# Reading a nanobody interface on a ribosome recycling factor domain

The target is a ribosome recycling factor domain-containing protein from an uncultured bacterium, and the sequence shown may be one domain of it. The binding site spans two helical stretches and the loop between them, mixing hydrophobic and charged side chains.

Target sequence: MIRLSIPALTEERRKELVKVLNNKAEEGRIALRNVREDALKEVQNMEKEGLISEDDKFRAKEKLQGVIDEYNKKVEEIREKKEKDIMTV

Starting nanobody: EVQLVESGGGLVQAGGSLRLSCAASGSIFSVASVGWYRQAPGKQRVVVASILILFGAMYSNSVKGRFTISRDNAKNTVYLQMNSLKPEDTAVYYCWLYFSSGEVYWGQGTQVTVSS

Predicted starting complex, target first:
């Protein structure tokens, strides 16, 4: 078995890593918001063109919100787990 | 450039079945949303069914449970399986493709006539 020696993290260094983690999580949430906006615009355009019904647009909007909520929850779960890992010796 | 050719229409008795096909030319079919609408003479276009690239299959209430939309990306083809046909389903059926660029393509249509 090969072991690598890794220097111990100071509390100050751990807090810095948590800041980086939180910034990465926020970047993920922003990306999800942008994907949502693009998807909604596409559905609106299709309904405007008469290709889908107003009811279809409503159903698509509901499905999209559900997927976005699920991924935002996953982002927060990953962030919480990683923060605990960083802050635990 | 995309061209769409519908086929599979015809005359069928009420309660019967037809399968419509729509073949698309071009290599970008797999990234398009696809669907069908129908139009009877002198009437407004009626949405039938679609597969939205981000949201999956959707059906109008008048065809749910009777019609099934599907696609075969290897063949650049969208299908509409129509079962339990009614005289009210008589129309010209058009397939369409929608790209996220905002471009829409549709074909010349195929006639479906359901006799009582």

All structures and binding changes described here are a computational model's predictions, not experimental observations. Residues are numbered sequentially along each chain, not by an antibody scheme.

At the start, the binder's CDR2 loop reaches across both helices, while CDR3 lies against target Glu42, Met46 and Leu51. Each round makes one or two swaps in the template, meaning the best design so far.

## The contact residues of CDR3 and CDR2

Q: What does Y98M, in the binder's CDR3, do to the starting design?

A: It is predicted to impair binding severely. Tyr98 rests against target Glu42, Met46 and Leu51, whereas the methionine variant cannot be placed reliably. A flexible chain is probably a poor substitute for a broad, rigid ring. The template keeps tyrosine.

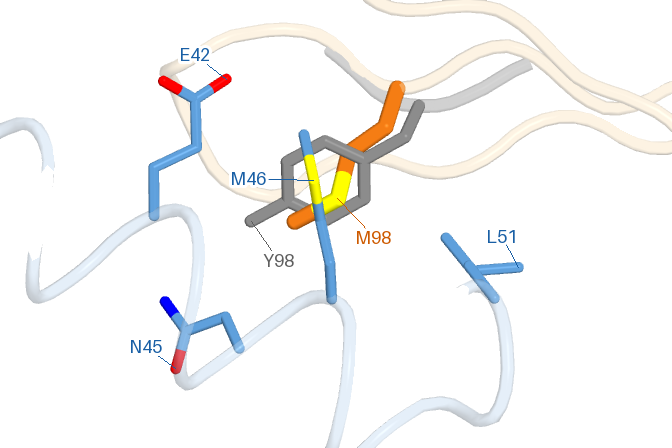
Y98M is shown with the old side chain in gray, the new in orange, and target Glu42, Asn45, Met46 and Leu51 in blue. Here and below, any dashes link polar atoms that lie close in one sampled model; a bond that most other predictions lack is treated as absent in the text.

Q: How does F55W in CDR2 fare together with Y98N?

A: The modelled interaction gets much weaker, and both swaps are dropped. Binder Phe55 touches target Val43, Ala60 and Leu64, and its backbone hydrogen-bonds to target Lys63. With that ring enlarged and the Tyr98 ring removed, no dependable binding arrangement emerges. Either swap could be responsible.

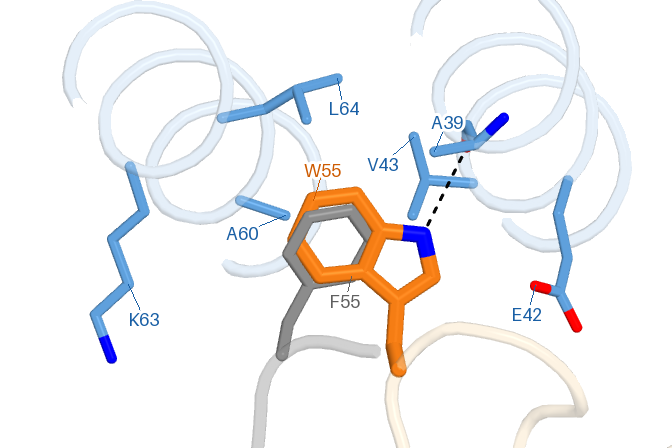
F55W is shown among target Ala39, Glu42, Val43, Ala60, Lys63 and Leu64.

Q: What happens with Y98W?

A: Predicted binding is about the same, so Tyr98 stays. Tryptophan retains the contacts with target Glu42, Met46 and Leu51, reaches Asn45 and Glu49, and hydrogen-bonds to Glu42. Another aromatic ring seems able to cover this surface, though its extra contacts bring no clear gain.

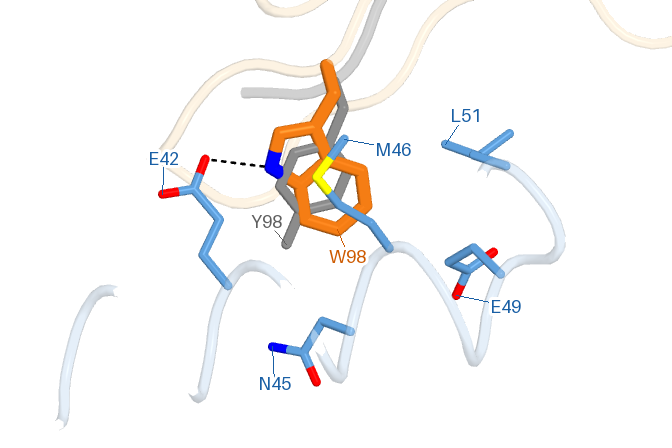
Y98W appears beside target Glu42, Asn45, Met46, Glu49 and Leu51.

Q: How does the interface respond to L52F in CDR2?

A: The modelled interaction gets weaker, and binder Leu52 is retained. Both side chains lie against target Met46 and Ile52. Elsewhere, the binder's framework gains contacts with target Gly50 and Ser53, while binder Phe55 trades its backbone hydrogen bond to target Lys63 for packing. The bulkier ring may shift how the binder sits.

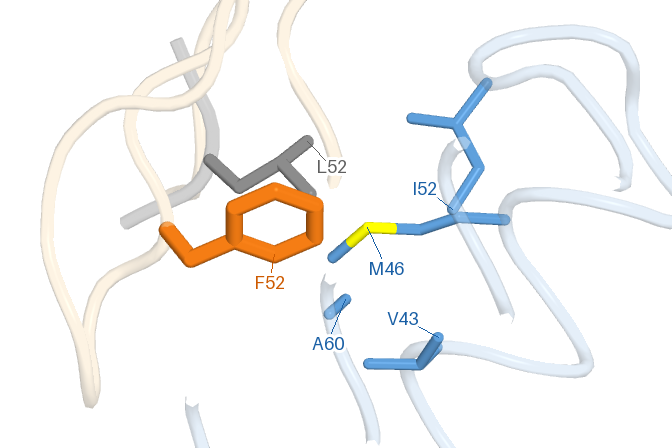
L52F is drawn with target Val43, Met46, Ile52 and Ala60.

Q: What follows from pairing S33R in CDR1 with S100I in CDR3?

A: The pair is predicted to impair binding greatly and is discarded. Binder Ser33 only grazes target Met46, as binder Ser100 does target Glu42, and the variant has no trustworthy pose. A long, charged arginine might crowd the hydrophobic patch around Met46, but this round cannot separate the swaps.

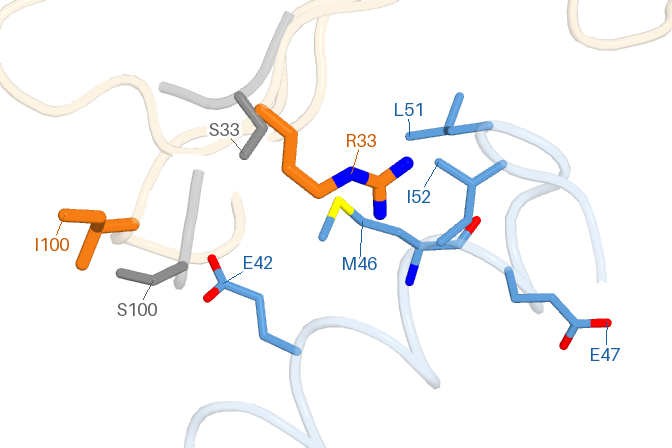
S33R and S100I are laid onto the earlier design's pose, with target Glu42, Met46, Glu47, Leu51 and Ile52.

Q: What is the effect of F55V in CDR2?

A: It is predicted to improve binding, and this variant becomes the template. Val55 sits against target Ala60 and Lys63, giving up phenylalanine's contacts with target Val43 and Leu64 and its backbone bond to Lys63. Binder Leu54 moves from target Ala39 to Leu64, and binder Ser33 and Trp96 now press on target Met46. The smaller side chain may let the surrounding surfaces settle together.

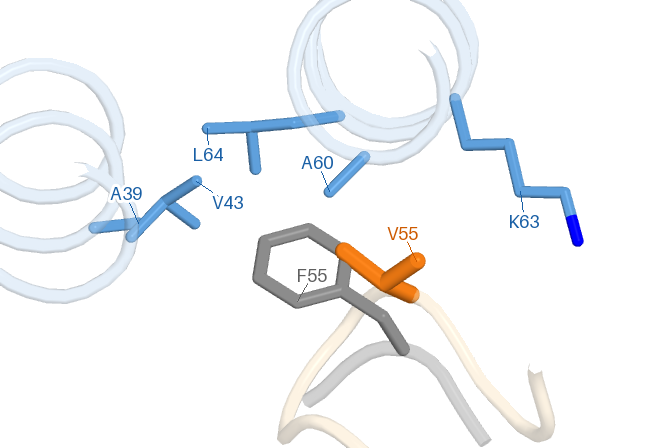
F55V is shown with target Ala39, Val43, Ala60, Lys63 and Leu64.

Q: With Val55 in place, what does Y98Q do?

A: The modelled interaction weakens, so tyrosine remains. In this template, Tyr98 contacts target Glu42, Asn45, Met46 and Leu51 and hydrogen-bonds to Asn45. Glutamine bonds to both Asn45 and the Glu42 backbone, but loses the packing against Glu42 and Leu51. Binder Trp96 also leaves target Ile52. Added hydrogen bonds apparently cannot replace the ring's coverage.

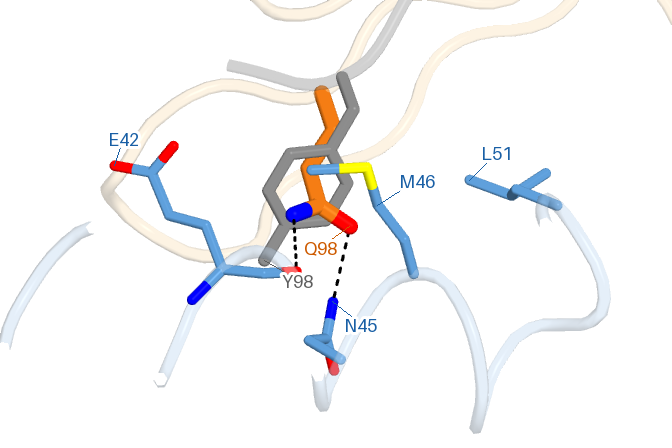
Y98Q appears with target Glu42, Asn45, Met46 and Leu51.

## Neighbouring positions along the two loops

Q: How does F99L in CDR3 turn out?

A: Predicted binding is essentially unchanged, and the swap is not kept. Neither side chain makes lasting contact with the target, which probably explains the tolerance. The backbone of binder Ala57 gains a hydrogen bond to target Lys63, while binder Tyr98 loses its bond to target Asn45.

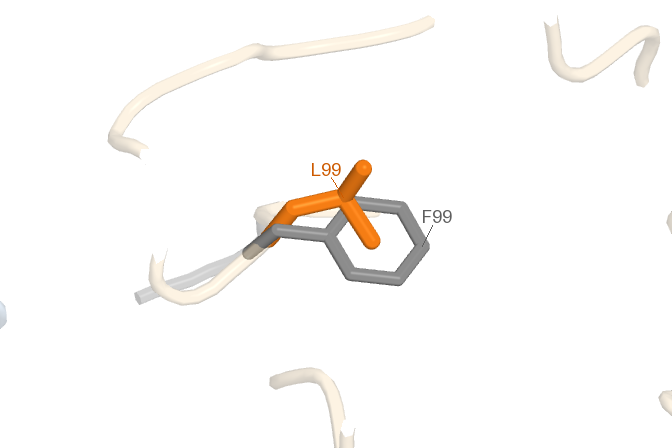
F99L is shown with no target residue near enough to draw.

Q: What comes of V55I in CDR2?

A: The modelled interaction holds about level, so Val55 stays. Isoleucine keeps the contacts with target Ala60 and Lys63 and adds Leu64, while binder Ala57 and Met58 also engage Lys63. Valine and isoleucine both branch next to the backbone, which may let them fit similarly.

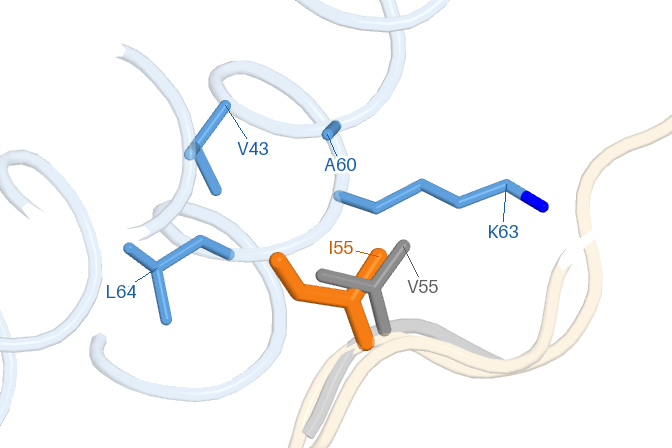
V55I is drawn beside target Val43, Ala60, Lys63 and Leu64.

Q: What about A57K in CDR2 combined with S100I in CDR3?

A: Together they are predicted to impair binding, and neither is kept. Lysine, like alanine, only brushes target Lys63. Isoleucine meets target Glu42 more fully than serine does, but binder Met58 loses target Ala60. Placing a positive charge near Lys63, or a greasy group against an acid, could each carry a cost.

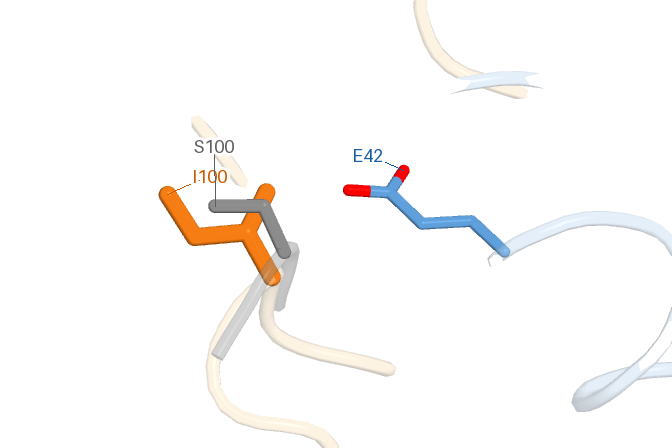
S100I is shown next to target Glu42.

Q: Where does S101E in CDR3 leave the design?

A: Predicted binding stays much as it was, and so the template is unchanged. Ser101 has no consistent target contact, whereas Glu101 hydrogen-bonds to target Glu42 through its backbone, not its acidic group. Other gains include a bond from binder Tyr98 to Glu42 and contact between binder Trp106 and target Leu51. Binder Trp96 loses target Ile52, so the changes may offset one another.

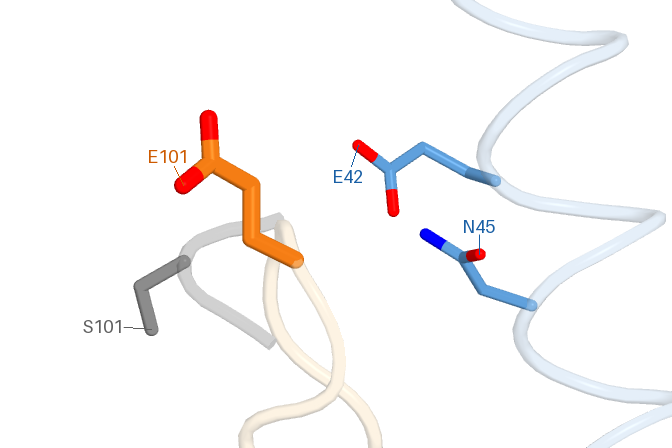
S101E is shown with target Glu42 and Asn45, the old binder laid onto the new pose.

## The target's connecting loop and the helix after it

Q: What happens when M58L in CDR2 accompanies V104I in CDR3?

A: The modelled interaction gets stronger, and both swaps join Val55 in the template. Met58 lies on target Asp56, Arg59 and Ala60, whereas Leu58 lies on Asp56 and Lys63. Ile104 keeps valine's contact with target Leu51 and extends to Glu49. Charged residues have carbon stems that such side chains can pack against, although neither swap can be credited alone. Binder Ala57 also gains its backbone bond to target Lys63, but that bond appears in neutral rounds too.

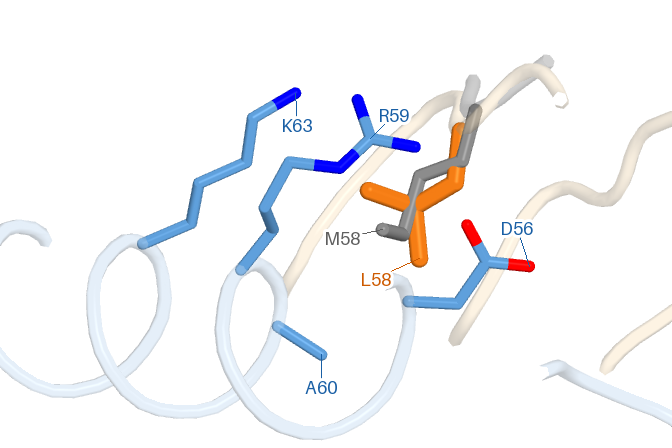
M58L appears among target Asp56, Arg59, Ala60 and Lys63.

Q: How do L58T and I104Y fare at those same positions?

A: They are predicted to impair binding sharply, and the template stands. Tyr104 keeps the contacts with target Glu49 and Leu51 and adds a hydrogen bond to Glu49. Thr58, however, loses target Lys63 and scarcely reaches Asp56. The backbone bonds from binder Ala57 to target Lys63 and from binder Tyr59 to target Arg59 disappear. A loosened CDR2 is a plausible cause, though the tyrosine may contribute.

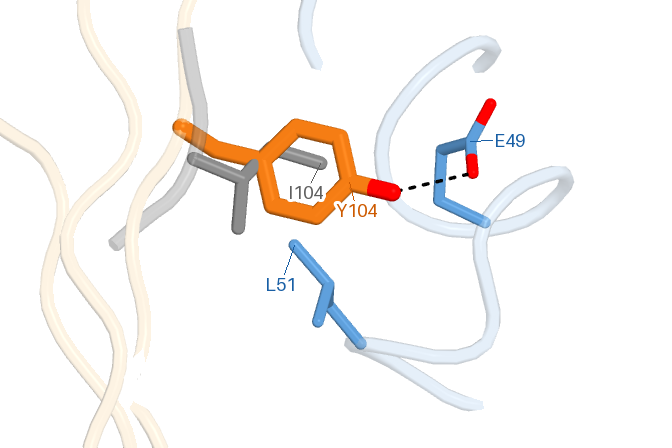
I104Y is drawn with target Glu49 and Leu51.

Q: What does V55I do now that the template carries Leu58 and Ile104?

A: It makes no appreciable difference to predicted binding, and valine is retained. Isoleucine again adds target Leu64 to the contacts with Ala60 and Lys63. Binder Leu54 already touches that leucine, so there may be little left to gain.

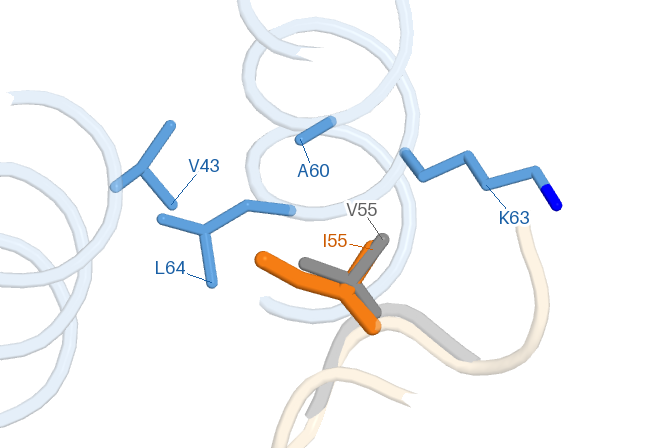
V55I appears with target Val43, Ala60, Lys63 and Leu64.

Q: What results from Y59Q in CDR2 plus W96K in CDR3?

A: The modelled interaction becomes far weaker, and the pair is set aside. Binder Tyr59 bonds through its backbone to target Arg59, and binder Trp96 covers target Met46, Leu51 and Ile52. The variant has no reliable placement. A charge on that hydrophobic patch is the likelier problem, but it is not tested alone.

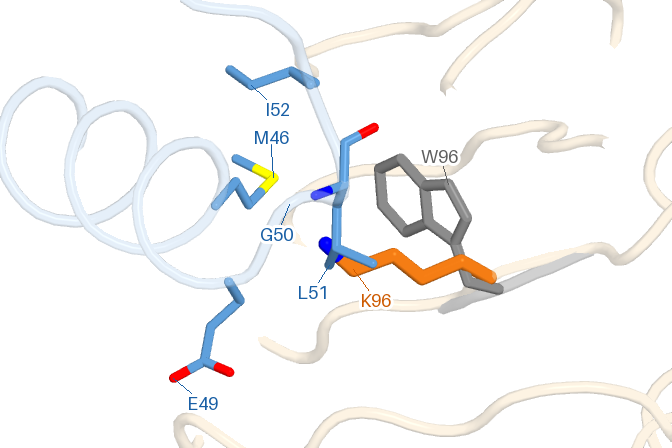
W96K is laid onto the earlier design's pose, beside target Met46, Glu49, Gly50, Leu51 and Ile52.

Q: How does CDR2 respond to S50K together with V55L?

A: A large loss of binding is predicted, so neither swap carries forward. Binder Ser50 lightly touches target Ile52, and binder Val55 meets target Ala60 and Lys63. The variant yields no convincing pose, so its contacts cannot explain the loss. Lysine may sit poorly beside the hydrophobic Ile52, or leucine's different branching may matter.

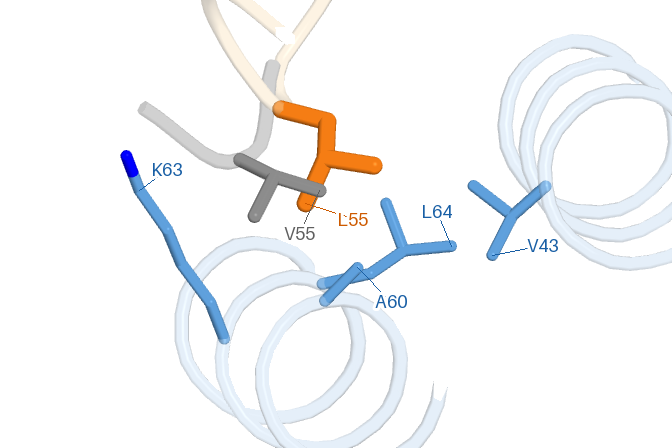
V55L is shown near target Val43, Ala60, Lys63 and Leu64.

Q: What does L58W do on its own?

A: It is predicted to impair binding heavily, and Leu58 stays. Tryptophan contacts target Arg59 and Ala60 in place of Asp56 and Lys63. As in the Thr58 variant, binder Ala57 and Tyr59 lose their backbone bonds to the target. The large ring may hold this stretch of CDR2 away from the helix.

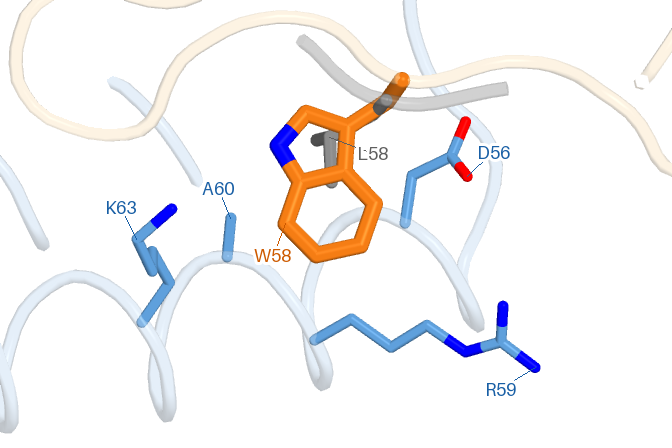
L58W is drawn among target Asp56, Arg59, Ala60 and Lys63.

Q: What is the outcome of L52I in CDR2 with Y98P in CDR3?

A: The modelled interaction gets much weaker, leaving the template unchanged. Binder Leu52 and Tyr98 both rest on target Met46 in the template, while the variant cannot be positioned with confidence. Proline removes the aromatic ring and constrains the backbone, which fits the other losses at position 98, although L52I may share the blame.

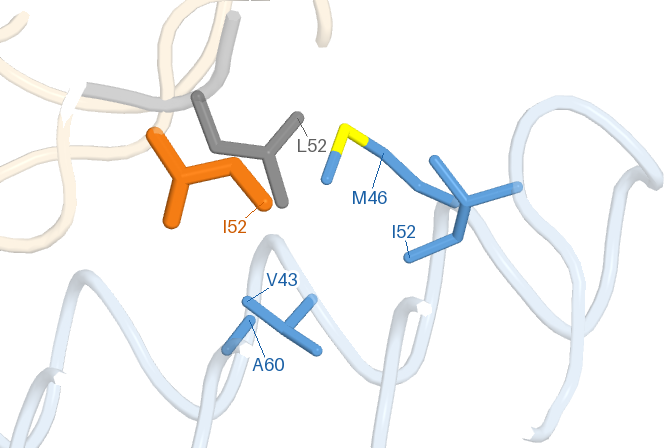
The binder's L52I swap is shown with target Val43, Met46, Ile52 and Ala60.

## The whole interface

The best design carries F55V, M58L and V104I. It is predicted to bind far better than the starting nanobody, with moderate confidence in the modelled interface.

Final nanobody: EVQLVESGGGLVQAGGSLRLSCAASGSIFSVASVGWYRQAPGKQRVVVASILILVGALYSNSVKGRFTISRDNAKNTVYLQMNSLKPEDTAVYYCWLYFSSGEIYWGQGTQVTVSS

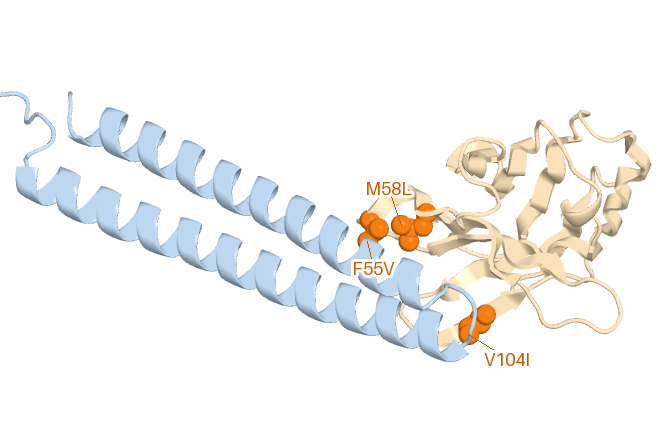
The final complex shows the target in pale blue, the binder in pale orange, and the side chains changed by F55V, M58L and V104I as orange spheres.

The predictions favor a binder that covers target Met46, Leu51 and Ile52 with hydrophobic and aromatic side chains. Binder Val47, Leu52, Trp96 and Ile104 supply much of that cover, together with tyrosine or tryptophan at position 98.

Along the target helix bearing Arg59 and Lys63, they favor a compact, branched valine or isoleucine at binder position 55 and a medium-sized hydrophobic residue at 58, where leucine does best in its pairing with Ile104. The best design also keeps the backbones of binder Ala57 and Tyr59 within hydrogen-bonding reach of this helix.

They disfavor losing the aromatic ring at binder position 98 or adding a bulky ring at 52 or 58. Positive charges at 33, 50, 57 and 96 also look risky, though that evidence comes only from paired swaps. Overall, side chains that fit together appear to matter more to predicted binding than extra contacts do.